Side-chain replacements in an antibody Fv against a DUF1844 protein

The target was a DUF1844 domain-containing protein from Desulfobacterales, or possibly one domain of it: MPEINFITFLLSLNSSALVHLGQHADPTSGATAKNLPVAKQTIDVIAMLEEKTRGNLTDEEKRLLTNVLYELRLLYVKETGGE

The starting antibody Fv had these heavy and light variable domains: VH: QVQLVQSGAEVKKPGSSVKVSCKASGGIRLSDEFGWVRQAPGQGLEWVGSVFVALGKTNYARKFQGRVTITADKSSNIAYMELTSLRFEDTAVYYCARSNLVYPLFPPRIINTGMDVWGQGTTVTVSS VL: QSALTQPPSASGSPGQSVTISCTGTYNDLGDDNSVSWYQQHAGKVPKLMIFEDSKRPSGVPDRFSGSKSGNTASLTVSGLQAEDEADYYCSSFNTNTLYSVFGGGTKLTVL

The predicted pose of the binder on its target:
């Protein structure tokens, strides 16, 4: 990461989840392919961060984390076929 | 999939302001950059500025600093560009365009995907 | 005057290759910059042809290729076709400052 802070780290996790949700091409291979189990695992990591950082985030950091989780969970449900 | 639909043409007097809207039909994502690029008659493309949704950051080309405000509203899925103190040389077609920032971890870097979706353009004419 | 310098025109015959250059300072085309190329037909909106110096978006033919070396980016169009006649713009994005600049554009004529 060119600049290391909580926001850029969180954006890196978001990018990884989006790759595995099939929303972005893999930056290494250039291929687009879903890996929903890994996407879910990445979302769960972000959810764990929300719990472990409670009371310790700036308003900006908390807002981003909440929005990232909301957006990724919505996409995950959509990609699992919405049942 | 994503479409950008801009507000209609504007005729403005010098010294006034214009606010151009850009509706993103696929929604605004945290990874999005919304850039504004203008093209004066017979001229090339010129970057005006961008908003980076997740970073909450806006950057403007030096020549527009102090006269332009760019925003994105995730709740309405509309990006805006407001240009104030209009001059005759501000006459141009103003495009909104979307790109994404991707943050790979291994190795860590920032990838800009380029402006892959463009609005239809909004003609702003500044005349007396 | 543009921060990135392109030749104002370029030309080639059908089937030939043409390379359009884009030059700038280290701050505009150095190691922290990623280059995109845009095609614009008369009266149309720009279309992304190349991003991240050399990558093609889906739907762009592989006869379009990009490269960057030193403070110079290049777009090469091989196997020229009549529909390649358009204006071509380079653009640079600085990954540290998050600023963008465009080149002045090159009018490509297919003879």
């Amino acid at each position: 990461m060119p600049e290391i802070n909580f926001i850029t780290f969180l954006l890196s996790l978001n990018s990884s989840a989006l790759v595995h949700l099939g929303q972005h091409a893999d930056p290494t291979s250039g291929a687009t392919a879903k890996n929903l189990p890994v996407a879910k695992q990445t979302i769960d990591v972000i959810a764990m961060l929300e719990e472990k950082t409670r009371g310790n985030l700036t308003d900006e950091e908390k807002r981003l984390l909440t929005n990232v989780l909301y957006e990724l969970r919505l996409l995950y449900v959509k990609e699992t076929g919405g049942e | 999939q994503v479409q950008l639909v801009q507000s209609g043409a504007e005729v403005k007097k010098p010294g006034s302001s214009v606010k151009v809207s850009c509706k993103a039909s696929g929604g605004i994502r945290l990874s999005d950059e919304f850039g504004w690029v203008r093209q004066a008659p017979g001229q090339g493309l010129e970057w005006v500025g961008s908003v980076f949704v997740a970073l909450g950051k806006t950057n403007y080309a030096r020549k527009f600093q102090g006269r332009v405000t760019i925003t994105a509203d995730k709740s309405s899925n509309i990006a805006y560009m407001e240009l104030t103190s209009l001059r005759f040389e501000d006459t141009a077609v103003y495009y909104c365009a979307r790109s994404n920032l991707v943050y790979p971890l291994f190795p860590p870097r920032i990838i800009n995907t380029g402006m892959d979706v463009w609005g239809q353009g909004t003609t702003v004419t500044v005349s007396s | 005057q543009s921060a990135l310098t392109q030749p104002p025109s370029a030309s080639g015959s059908p089937g030939q290759s043409v390379t359009i250059s884009c030059t700038g300072t280290y701050n505009d085309l150095g190691d922290d910059n990623s280059v995109s190329w845009y095609q614009q037909h008369a009266g149309k909106v720009p279309k992304l042809m190349i991003f991240e110096d050399s990558k093609r978006p889906s739907g762009v033919p592989d006869r379009f290729s990009g490269s960057k070396s030193g403070n110079t980016a290049s777009l090469t169009v091989s196997g020229l076709q009549a529909e390649d006649e358009a204006d071509y713009y380079c653009s640079s994005f600085n990954t540290n400052t998050l600023y963008s600049v465009f080149g002045g554009g090159t009018k490509l004529t297919v003879l």

Antibody residues carry the prefix H: or L: and are numbered sequentially along each chain; residues without a prefix are the target's. In the starting model, CDR-H3 lay against Leu11, Ser12 and Ser15 on a target helix and reached the loop residues Met1, Pro2, His24 and Pro27. CDR-H1 met Gln23 and a helical patch formed by Leu64, Asn67, Val68 and Glu71. H:Ala54 in CDR-H2 touched Leu11, and the framework residue H:Lys74 formed a salt bridge with Glu71.

All structures and outcomes here came from computational prediction, with no assay behind them. Each variant was made from, and compared with, the parent sequence, meaning the best design up to that point.

For this binder, H:Leu105→Asn was predicted to hinder binding. The CDR-H3 leucine had rested against Ser12, and the variant could not be placed reliably on the target. A small polar amide may have been a poor substitute for that nonpolar contact. The parent sequence was kept.

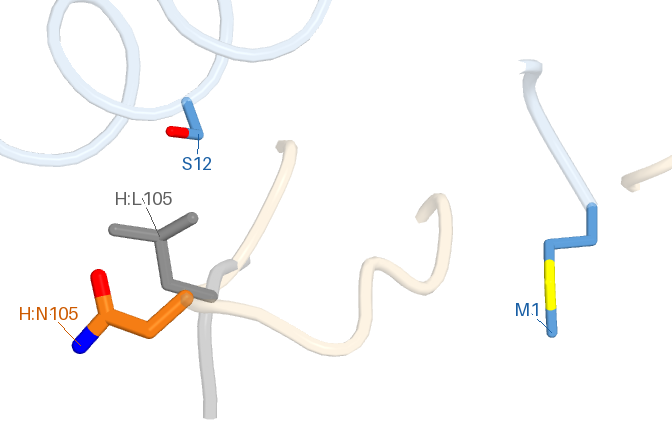
H:Leu105→Asn near Met1 and Ser12, with the old side chain gray, the new one orange and target residues blue. Each close-up shows one of several predicted models, with close polar atoms joined by dashes; the description keeps to bonds found in a majority of the models.

Were the binder to take on H:Leu30→Arg/H:Tyr103→Leu/L:Asn96→His, the predicted result would be weaker binding. H:Leu30 had nestled among Leu64, Asn67, Val68 and Glu71, and H:Tyr103 had covered Leu11 and Ser12, while L:Asn96 had no consistent contact. No trustworthy pose emerged. Putting a charge into a partly hydrophobic patch and removing an aromatic ring were both plausible causes, and the set was dropped.

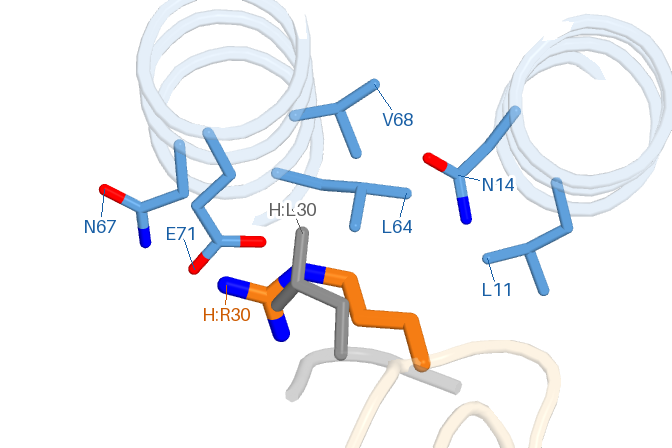
H:Leu30→Arg with Leu64, Asn67, Val68 and Glu71.

The binder with H:Ser31→Ala was predicted to be comparable to the parent sequence. This CDR-H1 serine only grazed Leu18 and His24, and alanine did likewise while also brushing Asn14, so the hydroxyl appeared dispensable. Elsewhere, H:Asn100 gained a hydrogen bond to His24, and L:Lys55 took over from H:Pro104 against Pro27. Serine was retained.

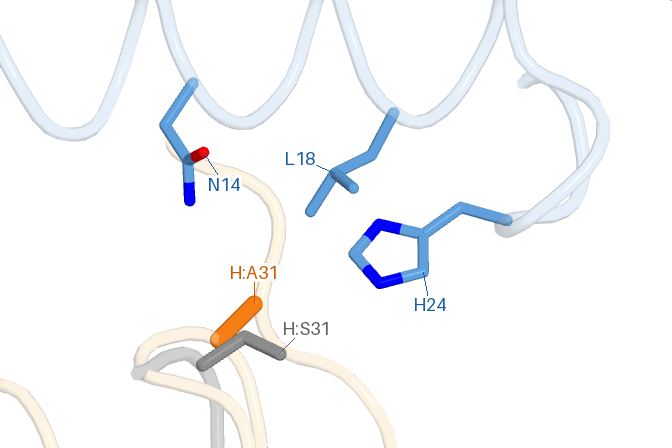
H:Ser31→Ala beside Asn14, Leu18 and His24.

Variant H:Tyr103→Phe gave a large gain in predicted affinity. The CDR-H3 ring still lay on Leu11 and Ser12, and a backbone hydrogen bond to Ser12 joined the existing one to Ser15. In CDR-H2, H:Phe52 now met Leu11 and H:Leu55 met Ile7, although H:Arg29 came near the similarly charged Lys78. Shedding the hydroxyl probably let the ring settle better on this largely nonpolar surface. This variant became the parent sequence.

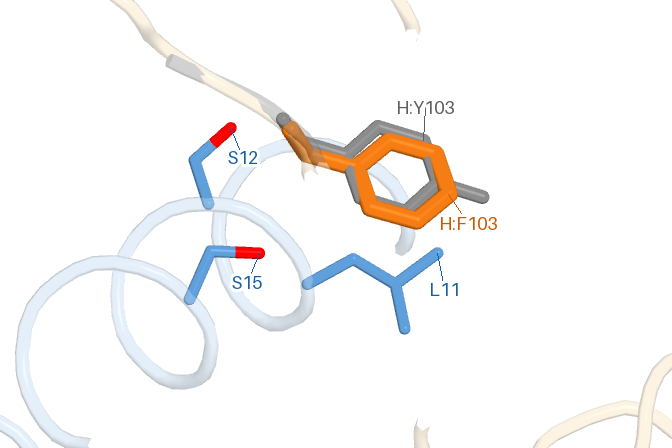
H:Tyr103→Phe with Leu11, Ser12 and Ser15.

For this binder, L:Lys55→Arg was predicted to help binding. Both side chains hydrogen-bonded from CDR-L2 to the backbone of Pro27, so the contacts did not explain the difference. Arginine's broad guanidinium group may simply offer better geometry to an exposed loop carbonyl. The replacement was carried forward.

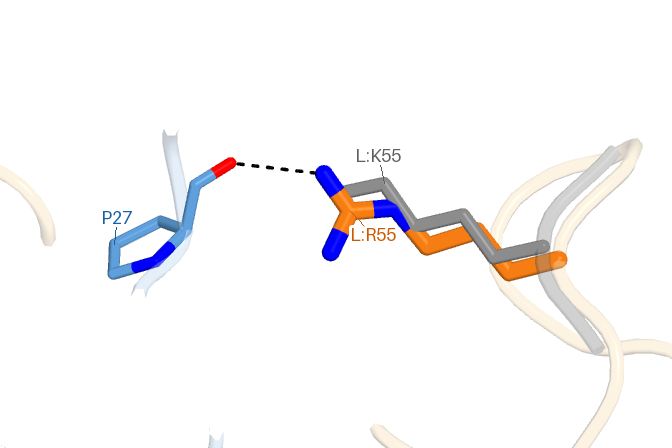
L:Lys55→Arg next to Pro27.

With H:Arg109→Lys, the expected result was a loss of affinity. The CDR-H3 arginine had skimmed Pro2 and Pro27, whereas lysine skimmed only Pro2, and neighbouring H:Ile110 lost its packing there. Since the charge was unchanged, arginine's shape may have helped to position the loop. Arginine stayed.

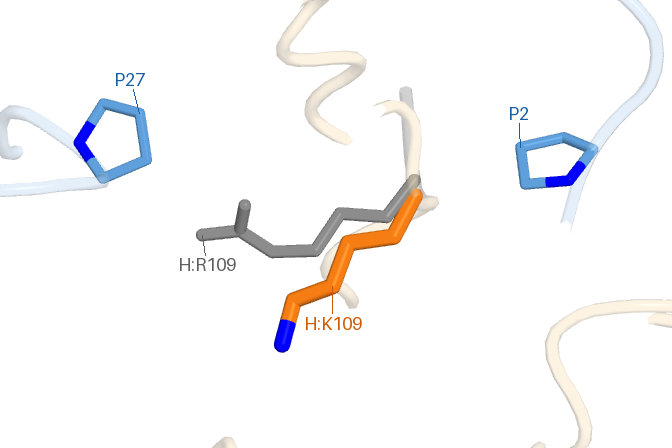
H:Arg109→Lys near Pro2 and Pro27.

The binder with H:Arg29→His/H:Arg109→Ile/L:Arg55→Phe was predicted to be weaker than the parent sequence. H:His29 still leaned on Glu71 but lacked the hydrogen bond to Gln23, and H:Ile109 made no lasting contact. L:Phe55 traded the bond to Pro27 for packing against Ser29 and Gly30. H:Ser31 gained a hydrogen bond to His24, while H:Phe103 lost its bond to Ser12. The missing arginine hydrogen bonds were a likely cost, though none was tested alone. The set was discarded.

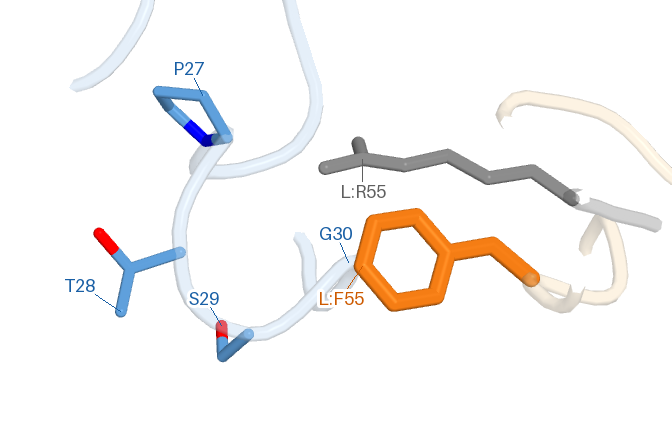
L:Arg55→Phe along Pro27, Thr28, Ser29 and Gly30.

Variant H:Arg29→Val/H:Ser31→Leu/H:Leu55→Tyr showed a large loss of predicted affinity and was set aside. Its position on the target was too uncertain to assign contacts. Valine could not have supplied the side-chain hydrogen bond to Gln23, and the other replacements added bulk where the parent sequence approached Leu18, His24 and Ile7. Any of these could have contributed.

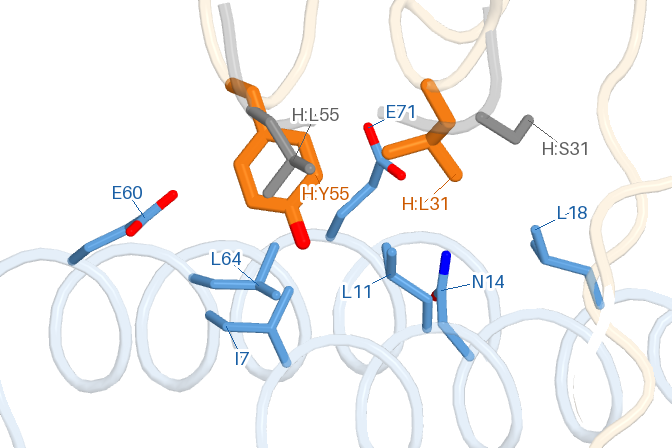
H:Leu55→Tyr and H:Ser31→Leu overlaid on the parent sequence's pose, with Ile7, Leu11, Asn14 and Leu18.

For this binder, L:Asn96→Leu was predicted to be roughly binding-neutral. The CDR-L3 asparagine had no persistent partner, and leucine only brushed Met1, which H:Pro108 stopped packing against. Extra hydrophobicity at this edge seemed to buy little, and the parent sequence stood.

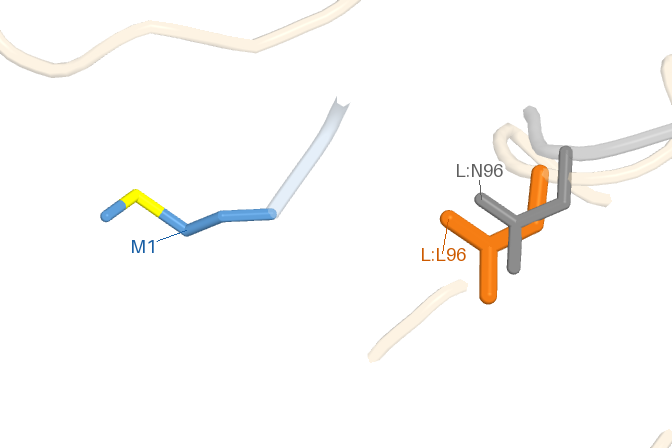
L:Asn96→Leu beside Met1.

Were the binder to take on H:Leu105→Pro, the modelled result would be a loss of binding. Leucine by then packed against both Phe9 and Ser12, whereas proline made only glancing contact with Ser12. The backbone bond from H:Phe103 to Ser12 also disappeared. In this loop sequence, the shorter ring apparently covered the helix less well, and the variant was not adopted.

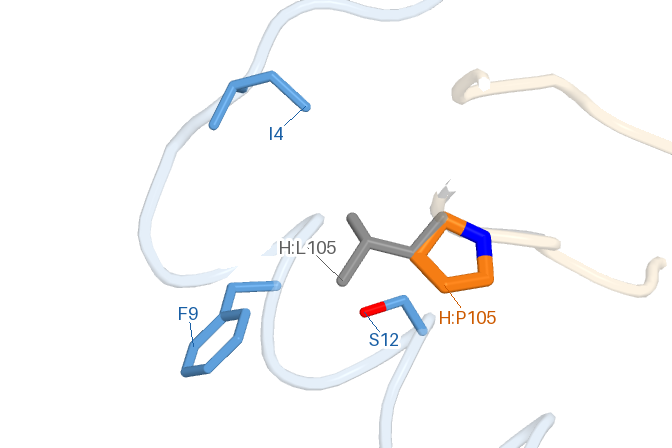
H:Leu105→Pro with Ile4, Phe9 and Ser12.

The binder with H:Ser31→His was expected to bind more weakly than the parent sequence. Histidine pressed against Leu18 and His24, which serine had hardly reached, but H:Arg29 lost its packing on Glu71. Given that alanine was tolerated, the larger ring may have nudged CDR-H1 out of place. Serine again remained.

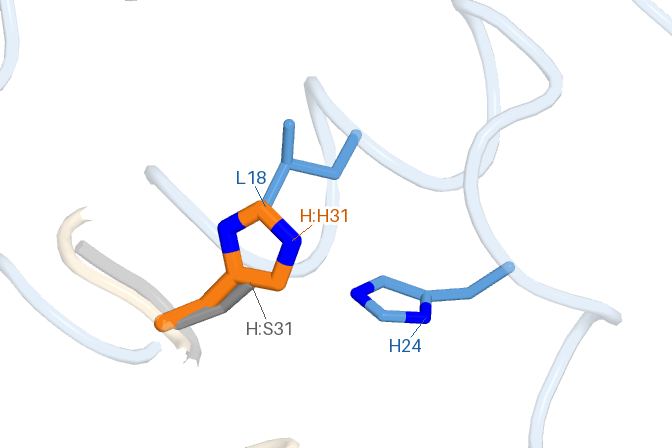
H:Ser31→His against Leu18 and His24.

Variant H:Phe103→Met/H:Leu105→Gln/H:Pro108→Leu suffered a steep fall in predicted affinity. H:Met103 kept Leu11, Ser12 and Ser15 as partners and reached Thr8, but lost the backbone bond to Ser12. H:Gln105 gave up Phe9, and H:Leu108 gave up Met1 while holding Pro2 and Ile4. H:Leu55 added a contact with Leu11. Three flexible side chains may together have loosened the fit of CDR-H3, and none was kept.

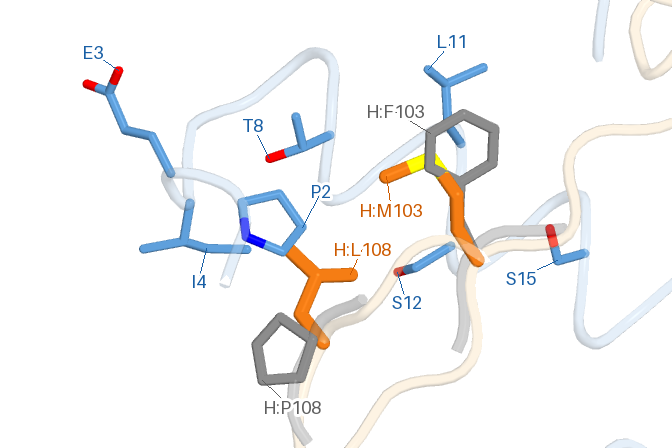
H:Phe103→Met and H:Pro108→Leu with Pro2, Ile4, Thr8, Leu11, Ser12 and Ser15.

For this binder, H:Val102→Ile/H:Pro104→Leu/H:Leu105→Pro was predicted to improve binding. H:Ile102 and H:Leu104 presented larger nonpolar groups to the same partners as before, His24 and Pro27 respectively. H:Pro105 sat on Ser12 without reaching Phe9, H:Leu55 gained Leu11, and H:Phe103 lost its bond to Ser12. Because H:Leu105→Pro alone had been unfavourable, its neighbours evidently compensated or changed its effect; shifting the proline one place along may have reshaped the loop. All three entered the parent sequence.

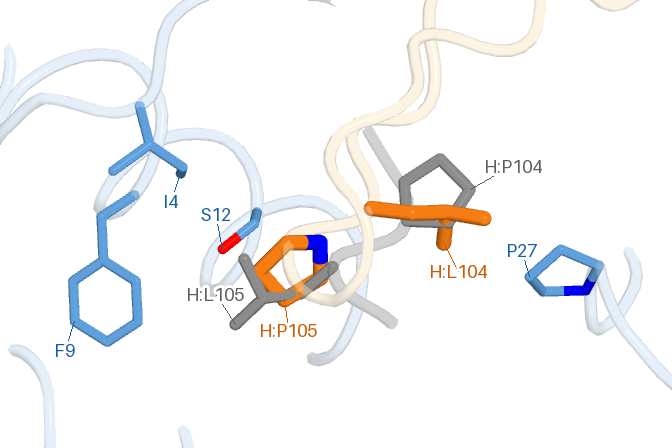
H:Leu105→Pro and H:Pro104→Leu with Ile4, Phe9, Ser12 and Pro27.

With H:Phe103→Met/L:Asp32→Tyr/L:Arg55→Leu, the predicted result was a major loss of binding. H:Met103 preserved the ring's partners, but L:Tyr32 in CDR-L1 lost the aspartate's hydrogen bond to the Met1 backbone. L:Leu55 lay against Pro27 and Gly30 without the arginine's bonds to the Asp26 and Pro27 backbone. Packing was gained at Leu11, Ser15 and Gly30, while H:Leu55 left Ile7 and H:Leu104 left Pro27. The lost polar links, the lost ring or both may have been responsible. The parent sequence was unchanged.

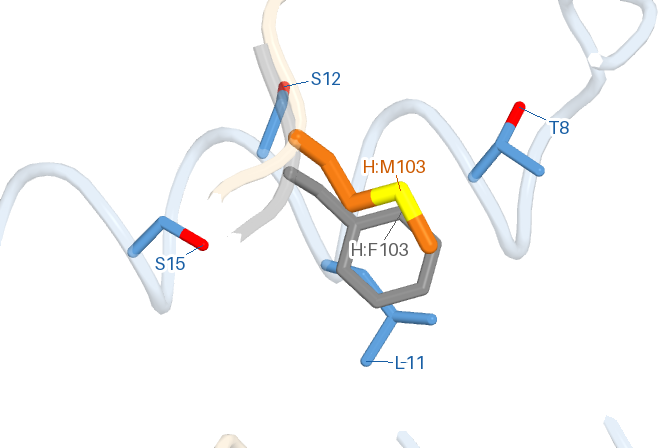
H:Phe103→Met with Thr8, Leu11, Ser12 and Ser15.

The binder with H:Pro108→Trp was predicted to be far weaker than the parent sequence. Proline had fitted against Met1 and Pro2, whereas tryptophan lay on Ile4 and Phe9. H:Pro105 came away from Ser12 and H:Leu55 from Leu11, suggesting that the bulky indole found its new partners at the expense of the wider fit. Proline was retained.

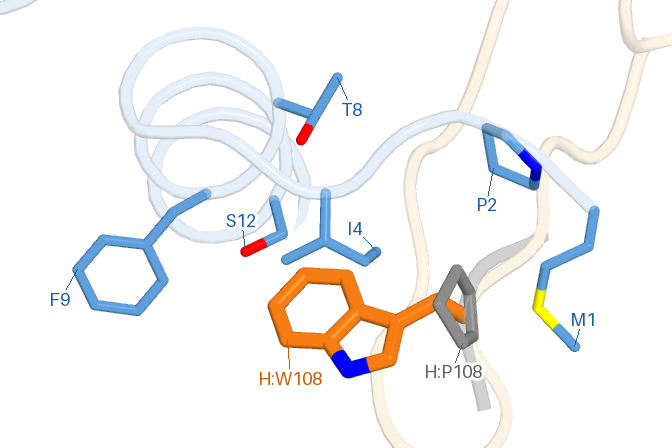
H:Pro108→Trp among Met1, Pro2, Ile4, Phe9 and Ser12.

Variant H:Leu55→Phe/H:Leu101→Tyr/H:Phe103→Ile showed a large drop in computed affinity. H:Phe55 held Leu11 but lost Ile7, H:Tyr101 skimmed Ser15 just as leucine had, and H:Ile103 kept the ring's partners. H:Leu30 picked up Leu64 and H:Ala54 replaced H:Phe52 on Leu11, while H:Arg29 slipped off Glu71 and H:Pro108 off Met1. These scattered shifts suggested an altered seating that could not be traced to one replacement. The set was rejected.

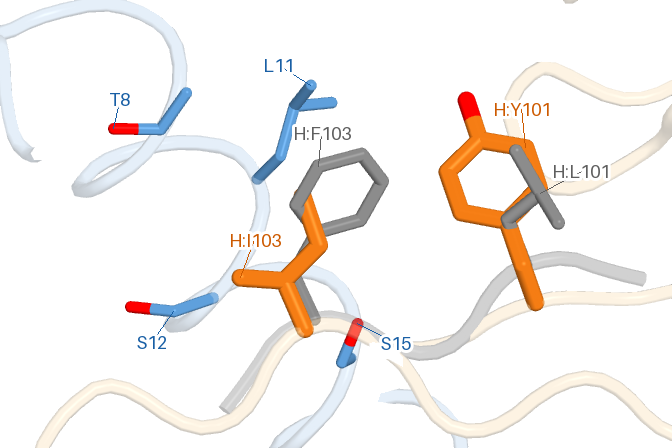
H:Phe103→Ile and H:Leu101→Tyr with Thr8, Leu11, Ser12 and Ser15.

For this binder, H:Pro105→Tyr was predicted to hinder binding severely. Tyrosine reached Phe9 but abandoned Ser12. Since leucine had once touched both, Phe9 itself was unlikely to be the problem; the ring may have been too large, or the loop may have come to depend on proline's rigidity. Proline stayed.

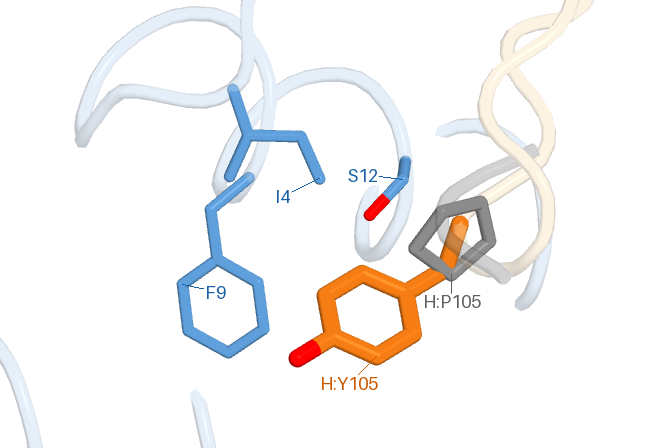
H:Pro105→Tyr near Ile4, Phe9 and Ser12.

Were the binder to take on H:Leu55→Trp/H:Pro105→Asp/H:Arg109→Leu, the expected result would be a large loss of binding. H:Trp55 kept Ile7 and Leu11 and added a backbone hydrogen bond to Arg63. H:Asp105 exchanged packing on Ser12 for a backbone bond, and H:Leu109 lost the light touch on Pro2. H:Phe103 regained its Ser12 bond, and H:Phe106 and H:Pro107 met Ile4. However, H:Arg29 lost Gln23 and Glu71, and H:Leu30 lost its backbone bond to Glu71. The weakened CDR-H1 attachment probably outweighed the additions, and the variant was dropped.

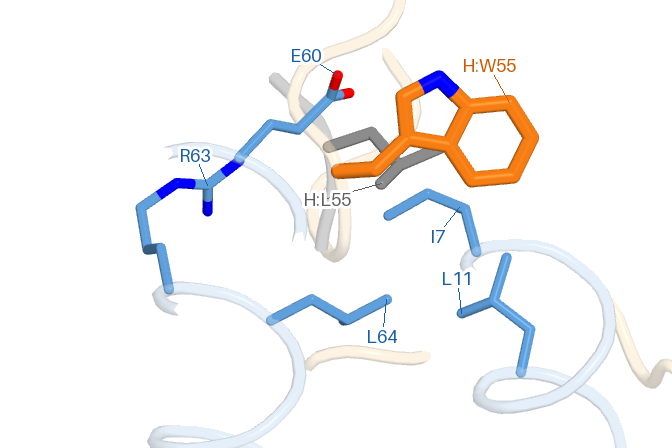
H:Leu55→Trp with Ile7, Leu11, Glu60, Arg63 and Leu64.

The best design combined H:Val102→Ile/H:Tyr103→Phe/H:Pro104→Leu/H:Leu105→Pro/L:Lys55→Arg. It was predicted to bind far better than the starting Fv, and its interface was modelled with confidence.

Its sequence was: VH: QVQLVQSGAEVKKPGSSVKVSCKASGGIRLSDEFGWVRQAPGQGLEWVGSVFVALGKTNYARKFQGRVTITADKSSNIAYMELTSLRFEDTAVYYCARSNLIFLPFPPRIINTGMDVWGQGTTVTVSS VL: QSALTQPPSASGSPGQSVTISCTGTYNDLGDDNSVSWYQQHAGKVPKLMIFEDSRRPSGVPDRFSGSKSGNTASLTVSGLQAEDEADYYCSSFNTNTLYSVFGGGTKLTVL

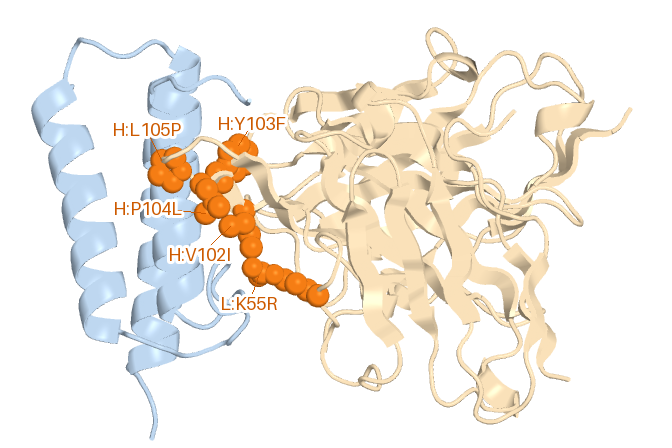
The final complex, with the target pale blue, the binder pale orange and side chains that differ from the start shown as orange spheres.

Overall, the predictions favoured a nonpolar centre on the target's Ile7, Leu11 and Ser12. Phenylalanine at H:103, with its backbone bonded to Ser15, gave the clearest gain, and H:Phe52 and H:Leu55 packed on the same helix. Aliphatic residues at H:102 and H:104 covered His24 and Pro27, with proline at H:105 favoured only in their company. Compact H:Pro108 and neighbouring H:Ile110 met the target's N-terminus.

Around that centre, the models favoured hydrogen-bonding groups for exposed loop backbone: arginine at L:55 for Asp26 and Pro27, with L:Asp32 and L:Asn96 at Met1. On the other flank, H:Arg29 bonded to Gln23, H:Leu30 lay on Asn67, Val68 and Glu71, and H:Lys74 paired with Glu71, although none of these was tested singly. H:31 was best left small and H:109 as arginine.

The predictions argued against large aromatics at H:105 and H:108 and against polar residues at H:105. Aromatics at H:55, non-aromatic residues at H:103 and nonpolar residues at L:55 also fared poorly, but only ever in combination with other replacements. New contacts were a poor guide to predicted affinity when they displaced established ones.